Designing a minibinder against a Peribacillus HEAT repeat protein

A tyrosine on a loop marks one end of the binding site on this HEAT repeat domain-containing protein from Peribacillus. From there the site runs across a small nonpolar patch to a group of acidic helical residues. The binder has 63 residues and two helices. All structures and effects described here come from a structural model, and are plausible but untested predictions.

Target sequence: MSAYIDGYELSVERAKELCKSNDSEEILDGISIWECSYKDLTELASTLLMFLETNSEIYIQESASQCLVKLITNEFVTDEIIIKKALHILGSVEDSEINSDIKYSHKLLLDFINRK

Starting binder sequence: SSLEEEFKETFEKYIEAKRELRKKKYGEDGDGDEEEIAELKKEIEELEKRLHELNKELKKEEQ

At the start, binder F7, H52 and N55 gather around that tyrosine, target Y38. Binder F11 rests on target L10, I33 and C36, while binder R19, R22 and K25 form salt bridges with the acidic group. Mutations always refer to the binder, and each trial is built on and compared with the running best.

Trial 1 introduces E12→A, and the predicted verdict is neutral for binding. The glutamate in helix 1 lies against target Y8, which alanine only grazes, and binder Y26 loses touch with target I58. Neither contact seems decisive, and the starting design remains the running best.

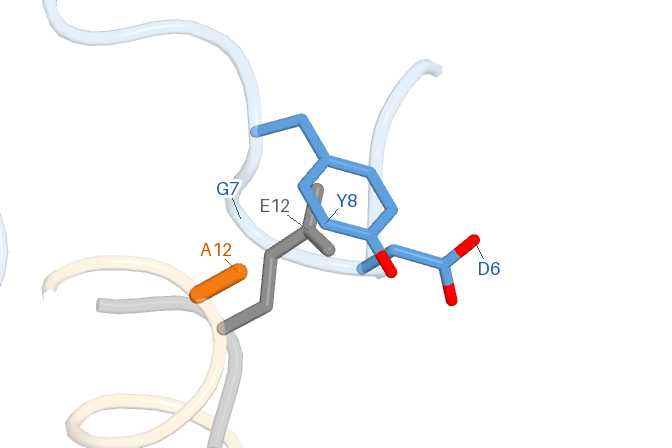
E12→A near target D6, G7 and Y8, with the old side chain in gray, the new one in orange and target residues in blue. Each close-up shows one of several predicted models, with close polar atoms joined by dashes; some don't hold up in repeat predictions, and the text doesn't count them.

For binding to the target, E16→N in trial 2 is predicted to be neutral. Neither side chain at this helix 1 position keeps contact with the target, which probably explains why the charge matters so little. The mutation is dropped.

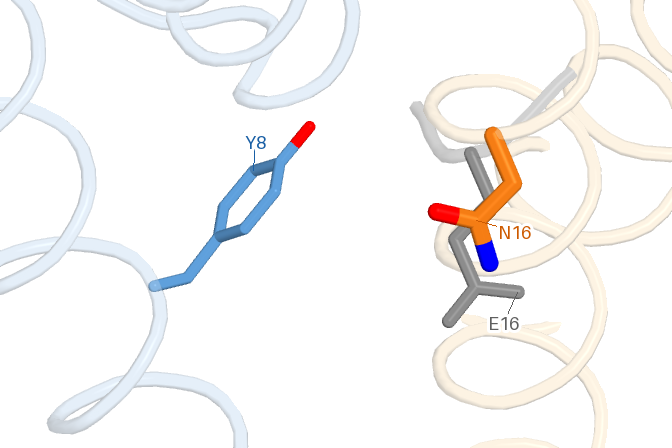
E16→N, shown with target Y8.

In the presence of E48→S, in trial 3, modelled binding appears enhanced. The helix 2 glutamate forms a salt bridge with target K70 but also sits near the like charge of target E35. Serine hydrogen-bonds to K70, so it likely keeps a partner while shedding the repulsion. Binder Y14 now leans on E35, and the backbone of binder L51 hydrogen-bonds to target Y38. This becomes the running best.

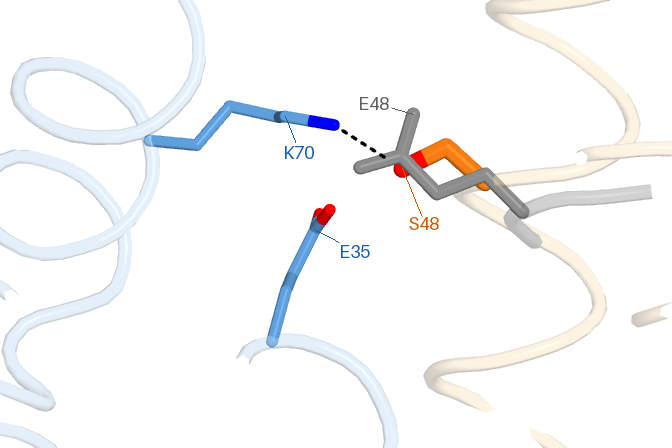
E48→S beside target E35 and K70.

Trial 4 carries L58→Q, with a computed verdict of neutral for binding. Neither leucine nor glutamine engages the target from this part of helix 2, and leucine stays.

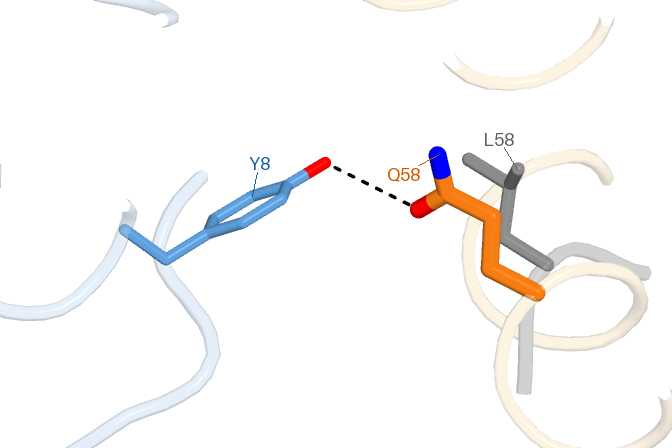
L58→Q, shown with target Y8.

Trial 5 combines E12→I, I15→V and R22→M, which together are predicted to be neutral for binding. Position 12 loosens its contact with target I5, and valine moves from target S32 to I5. Methionine gives up the salt bridge to target E25 but lies against target L28 and Y59. The new nonpolar contacts may offset the losses, which include binder L51's backbone hydrogen bond. Nothing is kept.

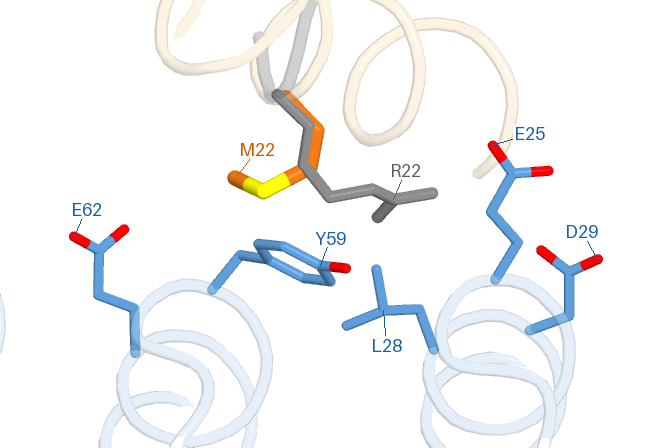
R22→M among target E25, L28, D29, Y59 and E62.

With F7→Y in trial 6, predicted binding appears diminished. The helix 1 phenylalanine rests on target Y38, whereas tyrosine turns to target L10 and hydrogen-bonds to the backbone of target C36. Binder L51 loses its bond to Y38, and binder Y14 its packing against target E35. The new hydrogen bond apparently does not repay these losses, so the mutation is dropped.

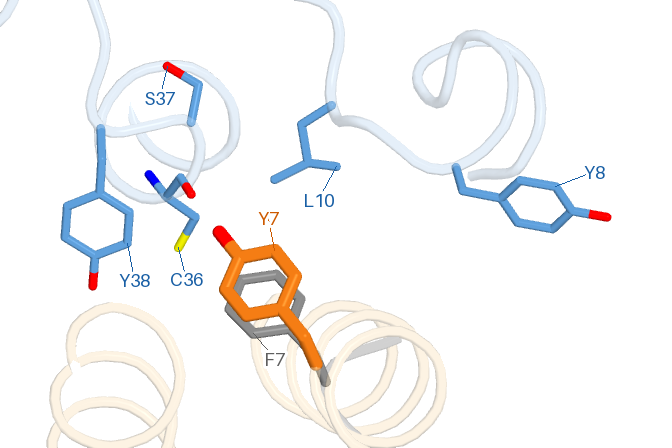
F7→Y among target Y8, L10, C36, S37 and Y38.

Trial 7 pairs R19→Y with K25→D, and the predicted verdict is destabilizing for binding. Tyrosine trades a salt bridge with target D29 for contact with target M1. Aspartate loses lysine's bridges to target E62 and D101 and puts a negative charge near D101. Both plausibly suit this acidic surface poorly, though their shares cannot be separated. Neither is kept.

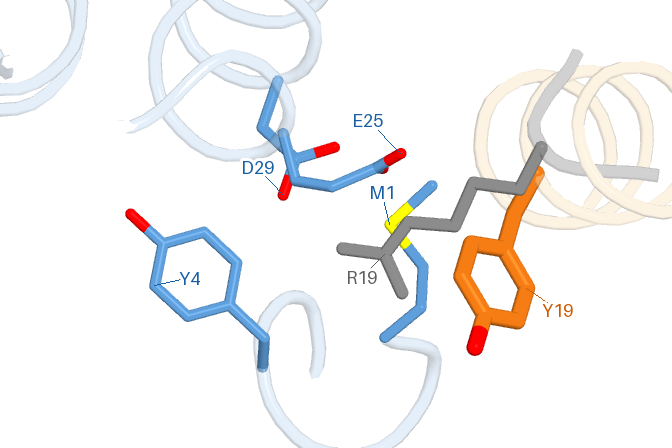
R19→Y near target M1, Y4, E25 and D29.

For binding to the target, the combination of F11→Y, Y14→V and N55→V in trial 8 is predicted to be strongly detrimental. The new Y11 keeps target L10 and C36 but loses S32 and I33. Valine at 14 cannot make tyrosine's hydrogen bonds to target E35 and K70, while valine at 55 still meets target Y38. The binder shifts, and its S48 lets go of K70. Disruption at the middle of the interface is a likely cause, and the set is discarded.

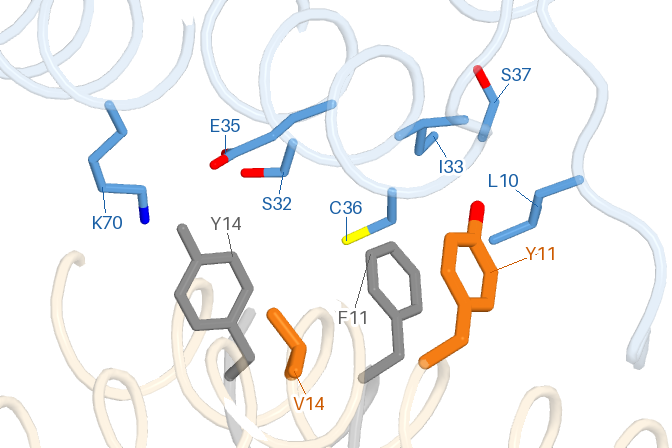
F11→Y and Y14→V with target L10, S32, I33, E35, C36, S37 and K70.

In the presence of L58→I, in trial 9, computed binding appears enhanced. Neither residue has a lasting contact with the target. Elsewhere, binder I15 reaches target D29 and binder L51 loses its backbone hydrogen bond, but these changes do not clearly explain the gain. The variant becomes the running best.

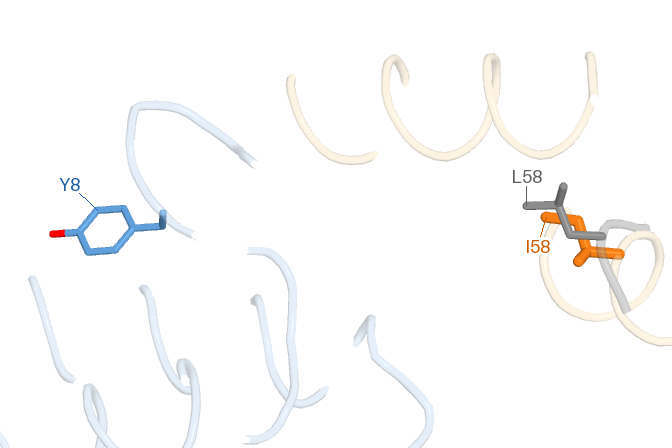
L58→I, shown with target Y8.

Trial 10 brings in E4→D, I15→Y and K18→R, and the modelled verdict is destabilizing for binding. Aspartate picks up target Y8. Tyrosine reaches target M1 and hydrogen-bonds to target D29, but leaves target S32. Arginine also abandons S32, bonding to target S63 and Q66 close to the positive K70. Losing S32 and crowding like charges may outweigh the new bonds, and the set is dropped.

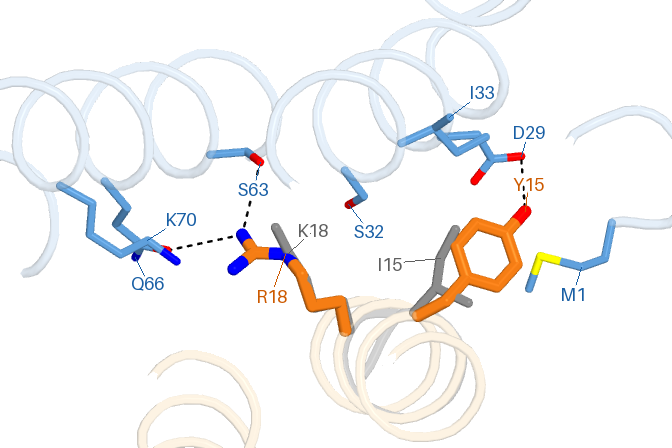
I15→Y and K18→R with target M1, D29, S32, I33, S63, Q66 and K70.

In trial 11, E12→D, R22→A and L51→N are together predicted to be strongly detrimental to binding. The model cannot place this binder reliably, so its contacts are unknown. Beforehand, E12 touches target I5, L51 brushes target C36 and Y38, and R22 bridges target E25 and D29 while lying along L28. Removing that long side chain is a plausible cause, but it is not tested alone. The running best stands.

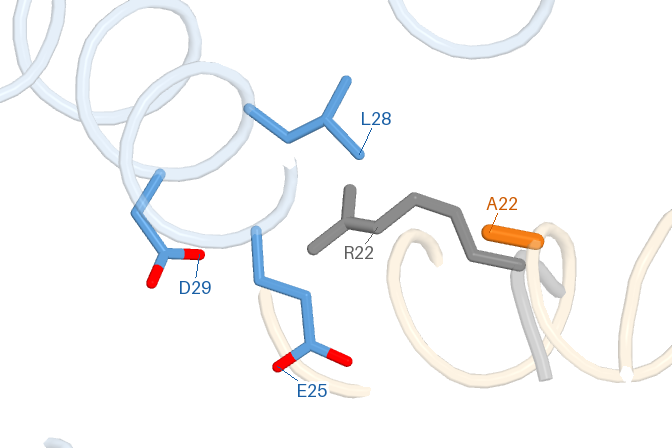
R22→A near target E25, L28 and D29.

With F7→H and H52→I in trial 12, predicted binding appears enhanced. Histidine at 7 gives up target C36 but stays against Y38, unlike the earlier tyrosine. Isoleucine at 52 leaves target N74 and keeps F76, a natural partner for a nonpolar side chain. Binder L51 regains its backbone bond to Y38, while binder F11 and E12 leave target I5. The pair may seat the binder better around Y38, and both enter the running best.

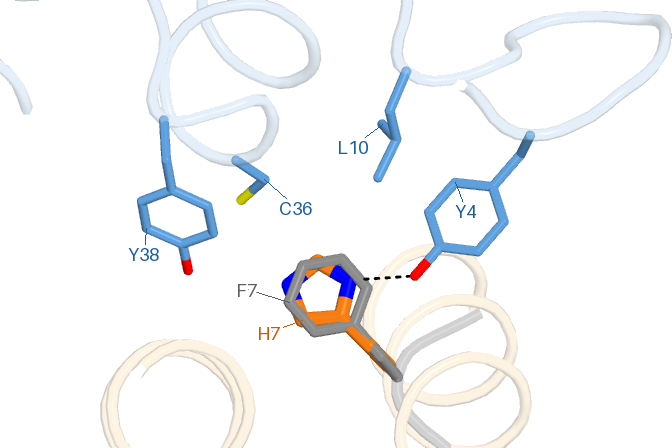
F7→H among target Y4, L10, C36 and Y38.

Trial 13 makes I15→M, and the predicted verdict is neutral for binding. Methionine covers target D29 and S32 as isoleucine does, suggesting that either nonpolar shape fits. Isoleucine stays.

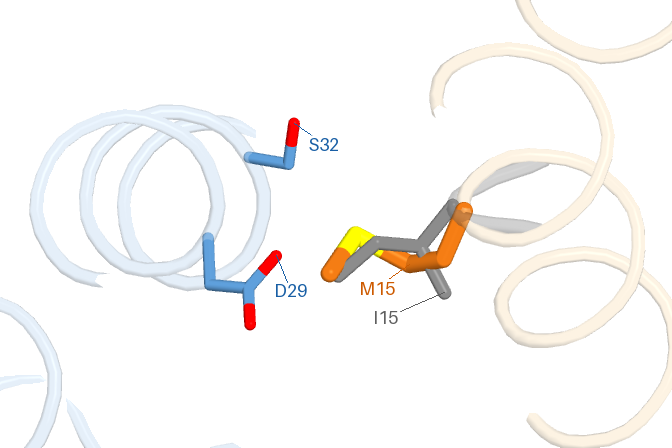
I15→M beside target D29 and S32.

For binding to the target, trial 14's F11→Y, R22→Y and K59→N are jointly predicted to be detrimental. Tyrosine at 11 gains target Y4 and Y8, including a hydrogen bond to the Y8 backbone, but again loses S32. Tyrosine at 22 lies against target E25, L28 and Y59 without arginine's salt bridge. Position 59 loses a faint contact with target Y38. The added aromatic contacts evidently fail to compensate, and none of the mutations is kept.

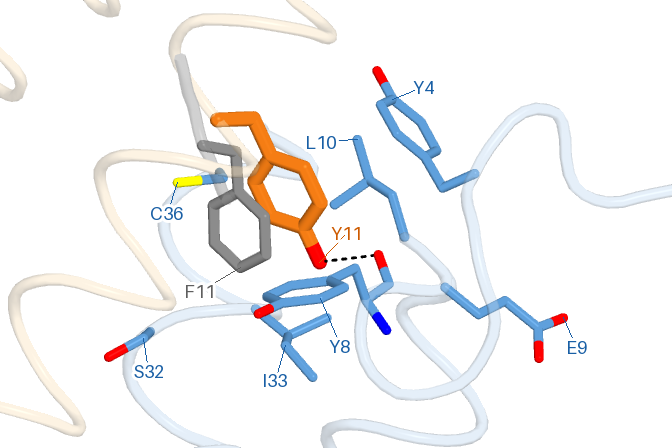
F11→Y among target Y4, Y8, E9, L10, S32, I33 and C36.

In the presence of I15→V and L51→F, in trial 15, modelled binding appears greatly diminished. Valine leaves target D29 and S32 for I5. Phenylalanine presses against target C36 and Y38, and the backbone hydrogen bond to Y38 disappears. Binder F11 and K18 also lose S32, as helix 1 gains contacts near the target's N terminus. Since I15→V belongs to a neutral set in trial 5, the bulky ring is the likelier culprit, though this is unproven. Both are dropped.

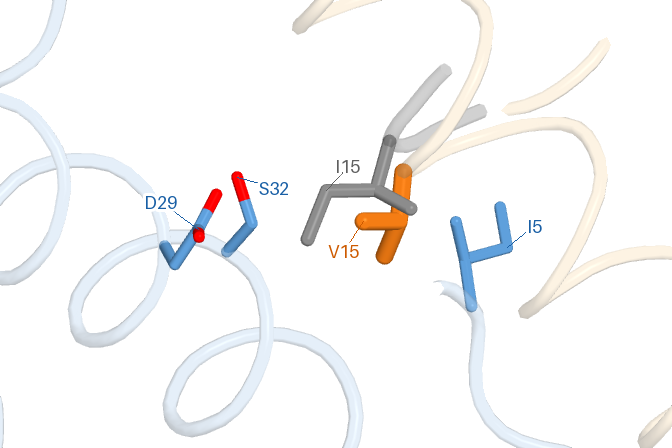
I15→V near target I5, D29 and S32.

Trial 16 combines E5→K, E28→P and N55→H, and the computed verdict is stabilizing for binding. Lysine reaches target Y8, where glutamate has no lasting contact. Loop position 28 stays off the target with either residue. Histidine keeps asparagine's contact with target Y38 and adds F76. Wider contact with aromatic residues may explain the gain, although no mutation is isolated. All three are carried forward.

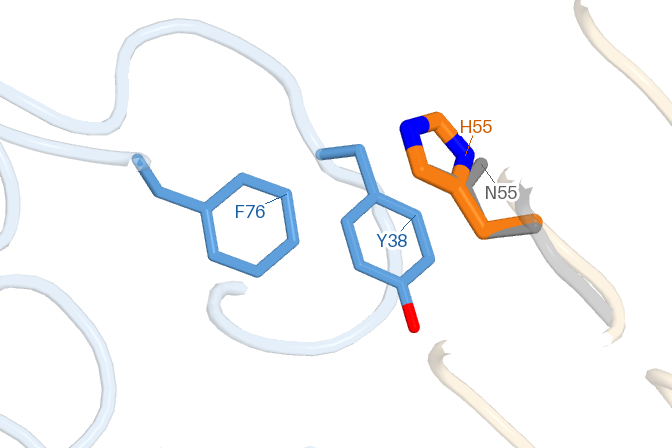
N55→H beside target Y38 and F76.

This variant is the best overall, with a confidently modelled interface and predicted binding far better than at the start. It carries E5→K, F7→H, E28→P, E48→S, H52→I, N55→H and L58→I.

Final binder sequence: SSLEKEHKETFEKYIEAKRELRKKKYGPDGDGDEEEIAELKKEIEELSKRLIELHKEIKKEEQ

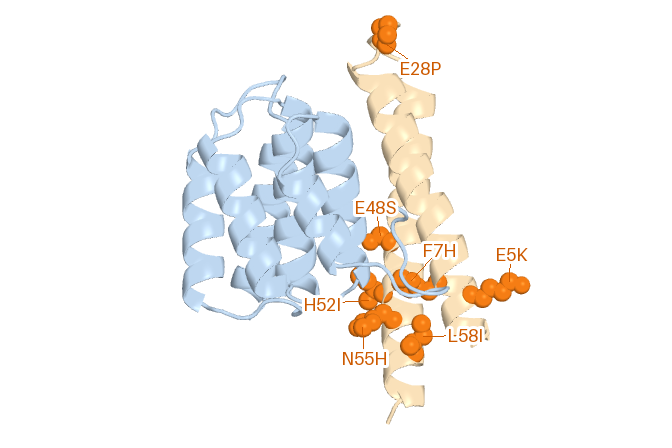
The final complex, with the target in pale blue, the binder in pale orange and side chains that differ from the start as orange spheres.

For the middle of this site, the predictions favor binder F11 against target L10, S32, I33 and C36, with binder Y14 hydrogen-bonding to target E35 and K70. Next to them, they favor isoleucine or methionine at binder position 15 and lysine at 18, both meeting target S32. Positive side chains at binder 19, 22 and 25 suit target E25, D29, E62 and D101, although methionine at 22 is tolerated in one combination. Around target Y38 and F76, the favored arrangement is histidine at binder 7 and 55, leucine at 51 and isoleucine at 52. Small, neutral serine at binder 48 suits the neighboring opposite charges of target E35 and K70.

The predictions argue against glutamate at binder 48 and tyrosine at 7. On evidence from combined mutations only, they also disfavor tyrosine at 11, short side chains at 14 or 22, an acid at 25 and a bulky ring at 51.